User: The target is a sterol-binding protein from Actinomycetes, possibly a single domain of it.

Target sequence: MVLDLSTVDFGGMTPEEFARMVKQASKGELEAAMRGPHRRAVLDEVFGRMSSRLRAERAGTLSAVIRWTITGEPADEYEQVIDSGTCTVGVPTGAAPRLSISTDPVSFLKLVSGNASGPALFMTRKLKLAGDLALGAGLTSYFDIPKA

Starting minibinder sequence: SETARRVAQKLREQAFVMRIFGDEFLRHARAKANGEDIGHDEEDKPTAQLAKDTAEFVNRKLIEEIEAIL

Backbone model:
Amino acid sequence: MVLDLSTVDFGGMTPEEFARMVKQASKGELEAAMRGPHRRAVLDEVFGRMSSRLRAERAGTLSAVIRWTITGEPADEYEQVIDSGTCTVGVPTGAAPRLSISTDPVSFLKLVSGNASGPALFMTRKLKLAGDLALGAGLTSYFDIPKA
Amino acid sequence: SETARRVAQKLREQAFVMRIFGDEFLRHARAKANGEDIGHDEEDKPTAQLAKDTAEFVNRKLIEEIEAIL
Repeated sequence: MVLDLSTVDFGGMTPEEFARMVKQASKGELEAAMRGPHRRAVLDEVFGRMSSRLRAERAGTLSAVIRWTITGEPADEYEQVIDSGTCTVGVPTGAAPRLSISTDPVSFLKLVSGNASGPALFMTRKLKLAGDLALGAGLTSYFDIPKA
Repeated sequence: SETARRVAQKLREQAFVMRIFGDEFLRHARAKANGEDIGHDEEDKPTAQLAKDTAEFVNRKLIEEIEAIL
């Protein structure tokens, strides 16, 4: 079965359905999909959904600018702003981030779908962090991540 | 004092970071002992080396942060 992101309705897909899709896809299928013409639309949707998955009670009074770089040719960059229980994501504004995260698209999809542990990705160098390491180590705990 | 408070906060953050990585490390070691696929068994890097590299990186960052406060 070949993964075809052009036919996937992310707006109608539950987080659990997304997690199963990522779990069942091979690394090669995910790589091919993220080299295709839909890469940016997928990233925009995934980052956009992060705003709705923030657990405000866990984020508390956290105030942070986080820069994400998803590697590629070209790379795509996003600015995630968490402030007092809200999360917004957009294009970088030049603000100095408290934490910078760089990762490849396959590792990113696995991370946000609960198919890979952030600490494990960092230990194996698939997730690169610069800045506030404590924020990075706890980051996914602030979000409602589906179980695969 | 403010300096003491800032240093204490960095130490608490370090304890948190080390707990997170320690827990992950234990999970990794248990998975290998059970023969489970942990998503990077194609890499030939010993668990102990991953732990050492991670600890050195995290400790170096702590020292840098403390020095910046002091």

Model: Every structure and binding outcome discussed here is a computational prediction, not a measurement.

User: What happens with E to L at position 24 of the binder?

Model: Predicted affinity decreases sharply. In the binder's first helix, E24 hydrogen-bonds to target S117 and lies against P119, A120 and M123. Leucine cannot make that bond, which may be why the mutant has no reliable binding pose. The starting design remains the reference, meaning the best design so far.

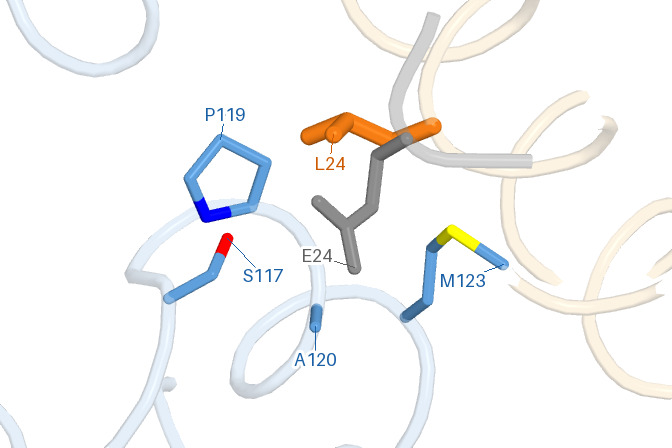
E to L at position 24, with the old side chain gray, the new one orange, and target S117, P119, A120 and M123 blue. The close-ups each come from a single predicted structure, whose polar contacts are dashed; the text counts only contacts that most of the models share.

User: How about V to R at position 17 with F to L at position 21?

Model: There is a large decrease in predicted affinity. Both residues sit in the first helix, V17 against target A134 and F21 against target P119, F122 and M123. The mutant cannot be placed with confidence. Arginine brings charge to a nonpolar patch and leucine covers less of it, so either could be responsible.

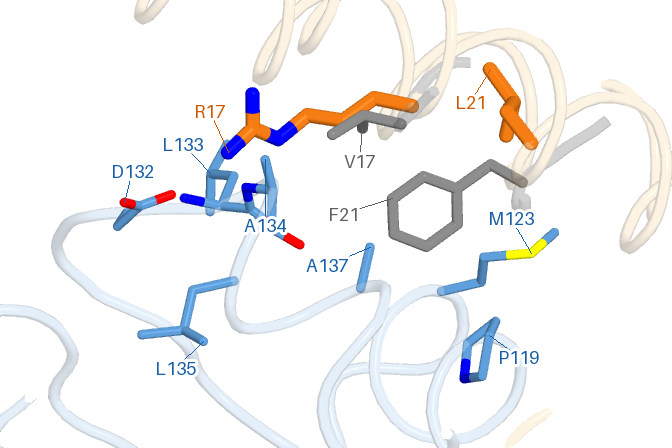
V to R at position 17 and F to L at position 21, overlaid on the reference pose near target P119, M123 and A134.

User: And F to Y at position 21 with H to Y at position 40?

Model: Predicted affinity increases, and this mutant becomes the reference. Y21 keeps the old ring's contacts and also reaches target A137. In the binder's loop, Y40 touches target A120 as well as T124, while binder E42 gains a salt bridge to target K27. The larger rings plausibly cover more surface, though neither replacement can take the credit alone.

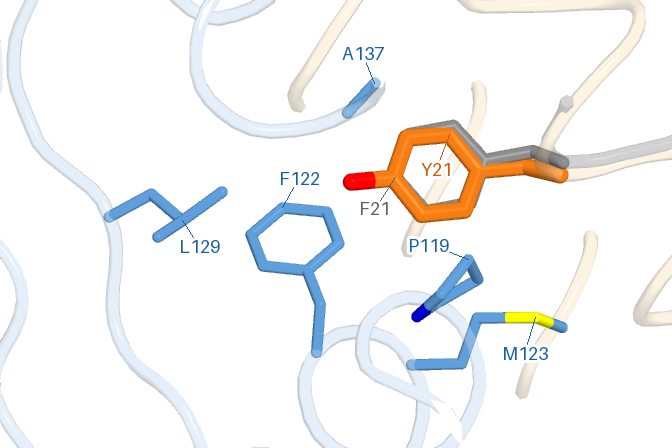
F to Y at position 21, among target P119, F122, M123 and A137.

User: What about I to L at position 20, D to E at position 41 and F to V at position 57?

Model: Together they decrease predicted affinity greatly. In the reference, first-helix I20 rests on target P119 and A137, second-helix F57 rests on target F122 and L133, and loop D41 only grazes target K110. No dependable pose emerges for the mutant, perhaps because nonpolar contacts are reshaped on both helices at once.

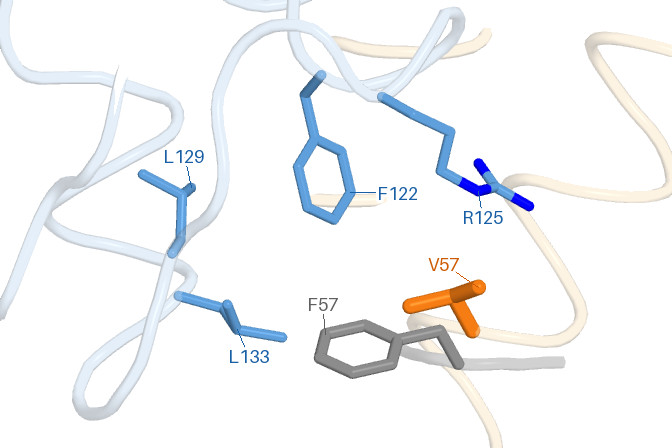
F to V at position 57, beside target F122, R125, L129 and L133.

User: Suppose we combine E to L at position 24, Y to V at position 40 and D to W at position 41?

Model: Predicted affinity decreases steeply. L24 cannot hydrogen-bond to target S117, valine lacks the ring that meets target A120 and T124, and tryptophan adds bulk near target K110. The pose is uncertain, and since the replacement at 24 is damaging alone, this says little about the other two.

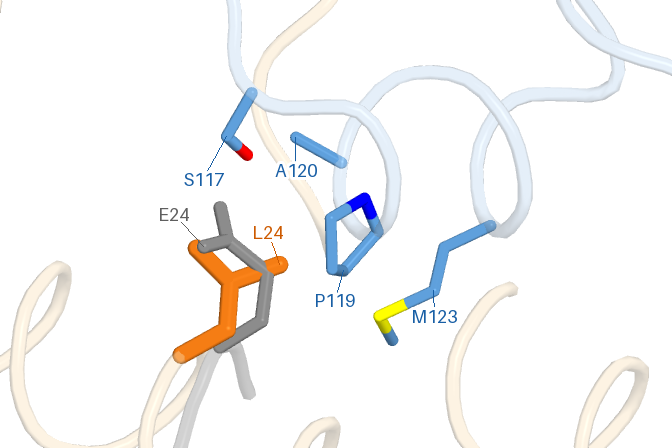
E to L at position 24, near target S117, P119, A120 and M123.

User: And E to L at position 24 with D to R at position 41?

Model: The result is again a large decrease in predicted affinity. Arginine could be repelled by target K110, but there is no trustworthy pose to show it. Losing E24 and its hydrogen bond may be explanation enough.

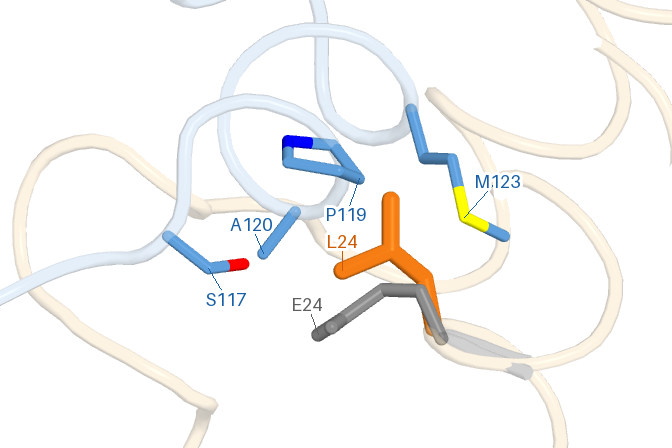
E to L at position 24, superimposed on the reference pose with target S117, P119, A120 and M123.

User: What does D to E at position 53 do?

Model: Predicted affinity is about the same, so the reference stands. This second-helix residue only brushes target R125 with either side chain. The charge is preserved, and the extra length appears to add nothing.

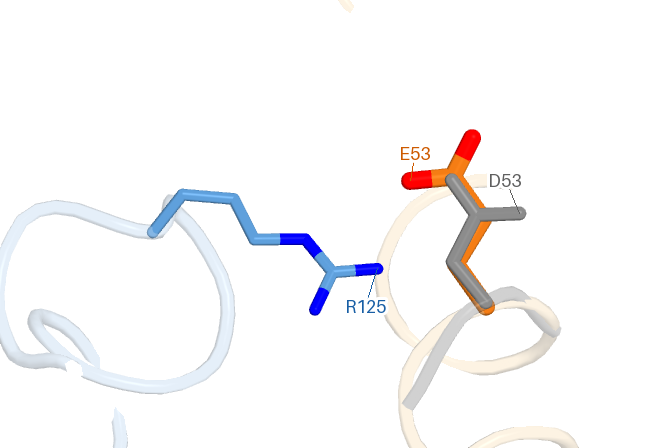
D to E at position 53, next to target R125.

User: How does Y to L at position 40 fare?

Model: It leaves predicted affinity essentially unchanged. Tyrosine's packing against target A120 and T124 gives way to light contact with those residues and L121, and binder E42 loses its salt bridge to target K27. Neither the ring nor that bridge seems essential in this reference, which keeps Y40.

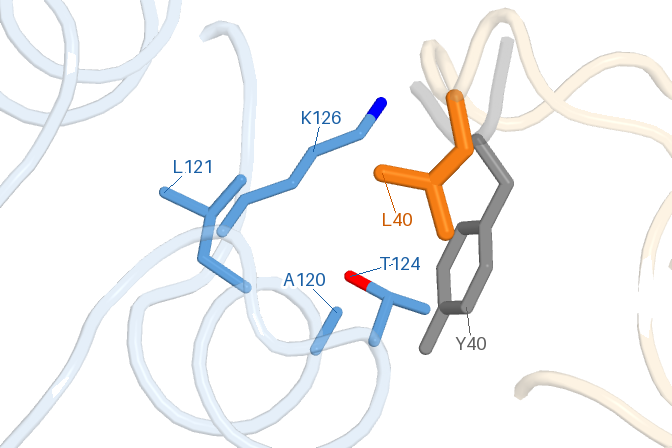
Y to L at position 40, with target A120, L121, T124 and K126.

User: What about Q to F at position 14 with D to E at position 41?

Model: Predicted affinity holds roughly steady. First-helix Q14 has no lasting target contact, and phenylalanine there just skims target L133, which binder V17 now also meets. E41 loses the faint contact with target K110. These look like peripheral changes, and neither is carried forward.

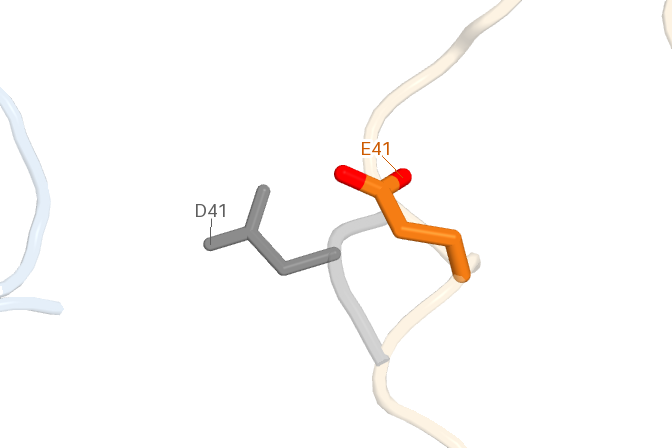
D to E at position 41, with the old binder overlaid on the new pose and no target residue close enough to draw.

User: And F to E at position 16?

Model: That decreases predicted affinity sharply. F16, in the first helix, lies over target A137 and G138, small residues that let a flat ring come close. Glutamate would put a charge on this nonpolar surface, a likely reason the mutant finds no convincing pose.

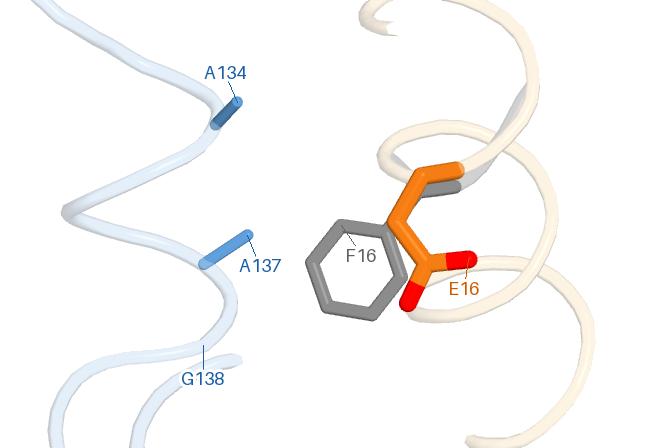
F to E at position 16, facing target A134, A137 and G138.

User: What follows from F to V at position 16, V to G at position 17 and E to S at position 42?

Model: Predicted affinity decreases by a wide margin. The helix replacements shrink the side chains covering target A134, A137 and G138, and glycine may also loosen the helix. Serine cannot keep the loop's salt bridge to target K27. With the pose unresolved, these remain possible causes only.

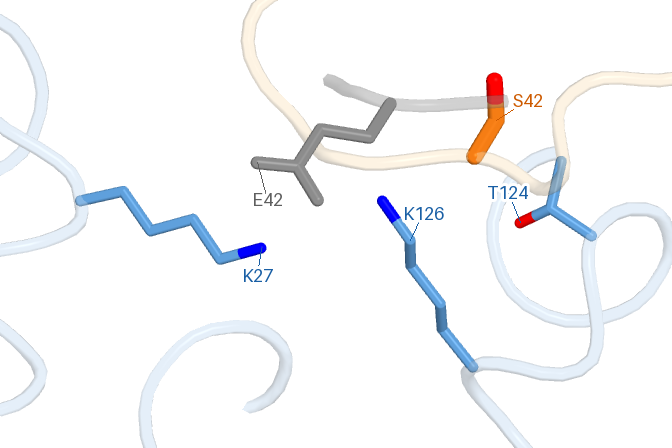
E to S at position 42, laid onto the reference pose near target K27, T124 and K126.

User: How about E to M at position 43 with D to N at position 53?

Model: Predicted affinity decreases. In the reference, loop E43 leans on target T124 and D53 lightly touches target R125. Removing two negative charges near a basic stretch of the target may reduce attraction, but the mutant's placement is too uncertain to confirm this.

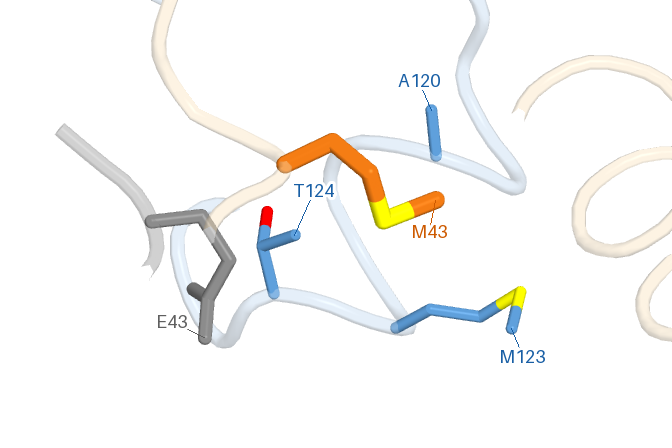
E to M at position 43, overlaid on the reference pose beside target A120, M123 and T124.

User: What does E to A at position 56 do?

Model: Predicted affinity increases greatly, making this mutant the reference. Neither side chain at this second-helix position touches the target steadily, so direct contacts do not explain it. Elsewhere, binder Y40 moves from target A120 to N115, A116 and S117, binder E42 loses its bridge to target K27, and binder L50 leaves target M123. Alanine favors helices and might act through the binder's own shape, but that is conjecture.

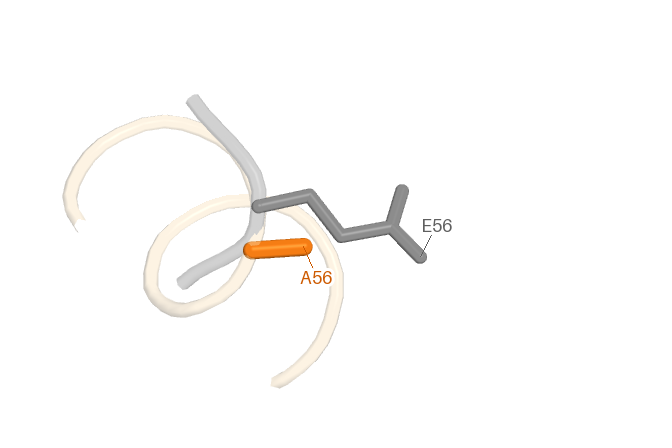
E to A at position 56, with no target residue near enough to show.

User: And I to G at position 20, E to K at position 24 and D to L at position 41?

Model: A large decrease in predicted affinity follows. Glycine removes the side chain lying on target P119 and A137, lysine reverses the charge beside target S117, and leucine cannot form the salt bridge that D41 now makes with target K110. Any of these might account for the lack of a credible pose.

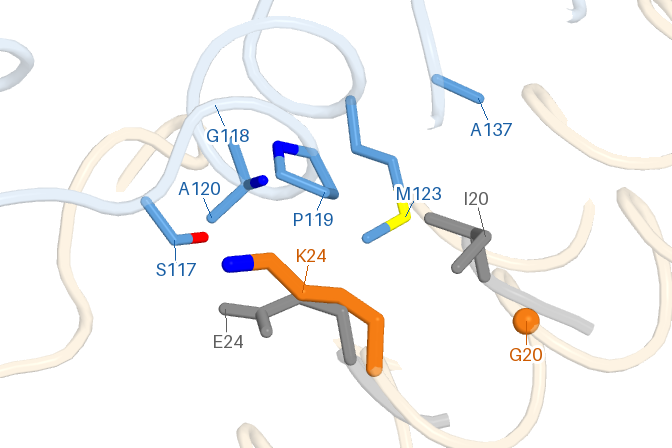
E to K at position 24 and I to G at position 20, laid onto the reference pose near target S117, P119 and A137.

User: What about G to D at position 39, Y to D at position 40 and E to D at position 43?

Model: Predicted affinity decreases strongly. In the reference loop, G39 grazes target K23, Y40 covers target N115 to S117, and E43 forms salt bridges with target K27 and K110 plus a backbone hydrogen bond with K126. In the mutant, D39 and D40 merely brush target K110, and D43 brushes target T124. Binder D44 also loses target K110 and L121. Binder D41 gains a bridge to target K27 and binder F57 meets target L133, apparently without compensating. Placement of the acids seems to matter more than their number.

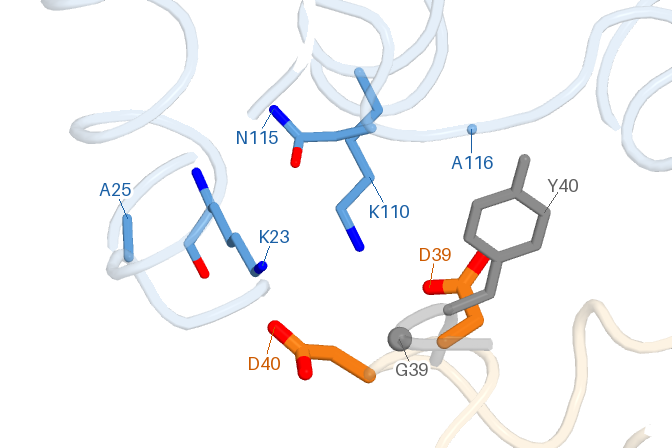
Y to D at position 40 and G to D at position 39, with the old binder overlaid on the new pose near target K23, K110, N115 and A116.

User: Suppose the mutant has F to L at position 25, L to A at position 50 and F to Y at position 57?

Model: Its predicted affinity decreases. First-helix position 25 still skims target M123, and Y57 still rests on target F122. In the second helix, however, A50 gives up leucine's contact with target T124 and hardly reaches M123, while binder D53 loses a salt bridge to target R125. Those losses may be the cause.

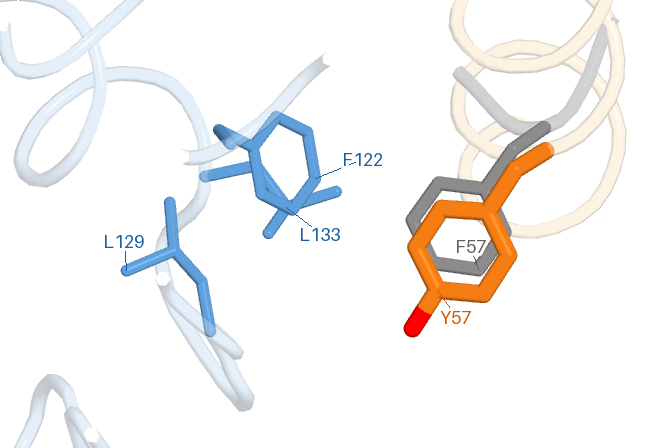
F to Y at position 57, against target F122, L129 and L133.

User: How about V to N at position 17 with L to I at position 50?

Model: This pair decreases predicted affinity sharply. N17 keeps target A134 but loses A137, and I50 shifts from target T124 to M123. Binder Y40 slips from target N115 and A116 to A120, and binder D41 loses its bridge to target K110. New contacts with target T124 and F122 do not appear to offset the disturbed loop and a polar amide on a nonpolar patch.

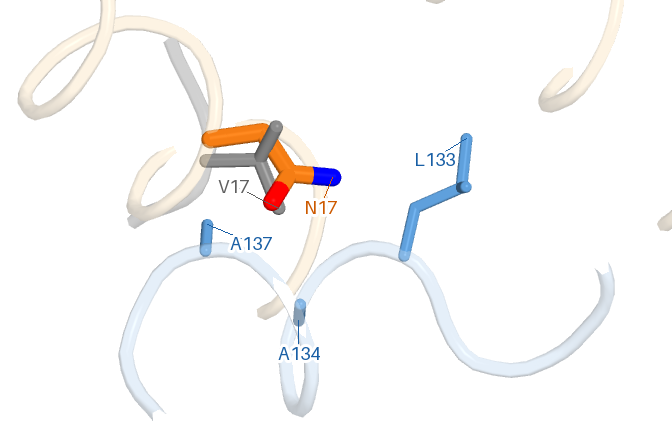
V to N at position 17, near target L133, A134 and A137.

User: And H to V at position 28, D to E at position 41 and L to N at position 50?

Model: Predicted affinity increases, and the mutant becomes the reference. N50 touches target M123 as well as T124, binder F25 settles onto target M123, and binder Y40 gains hydrogen bonding to target S117, including its backbone. These gains may outweigh first-helix V28 losing a faint contact with target A120 and E41 no longer bridging to target K110. The three replacements' contributions cannot be separated.

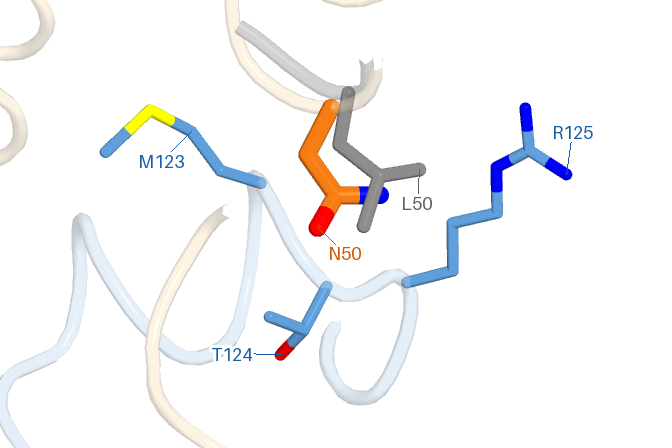
L to N at position 50, beside target M123, T124 and R125.

User: Which design is best overall?

Model: The current reference, with a large increase in predicted affinity over the start and a confidently modelled interface. It carries Y21, V28, Y40, E41, N50 and A56.

Its sequence is: SETARRVAQKLREQAFVMRIYGDEFLRVARAKANGEDIGYEEEDKPTAQNAKDTAAFVNRKLIEEIEAIL

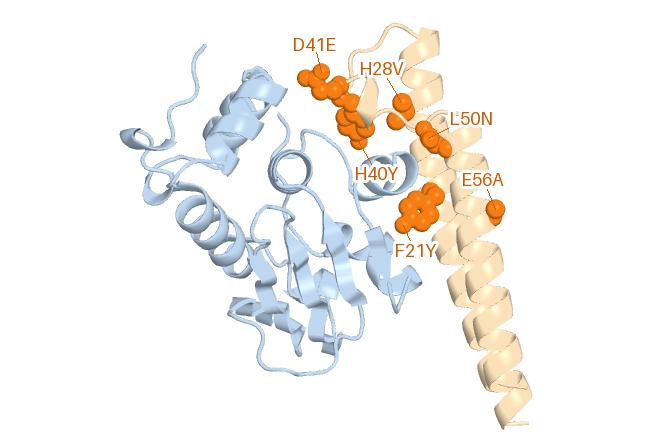
The final complex, with the target pale blue, the binder pale orange and side chains that differ from the start as orange spheres.

User: What does this target want from a binder?

Model: The predictions favor a largely nonpolar helical face over target P119, F122, M123, L133, A134 and A137, with aromatic rings at binder positions 16, 21 and 57 and branched hydrophobic side chains at 17 and 20. Beside it, they favor glutamate at 24, hydrogen-bonded to target S117.

In the binder's loop, the favored arrangement has Y40 also bonding to target S117, with acidic E43 and D44 reaching the target lysines K27, K110 and K126. In the second helix, D53 pairs with target R125, N50 fits against target M123 and T124, and alanine is preferred to glutamate at 56 despite making no steady contact.

The clearest things to avoid, each seen in isolation, are leucine at 24 and glutamate at 16. More tentatively, the combined mutants argue against shrinking the nonpolar face, adding polar or charged groups at 17, and crowding the loop with aspartates.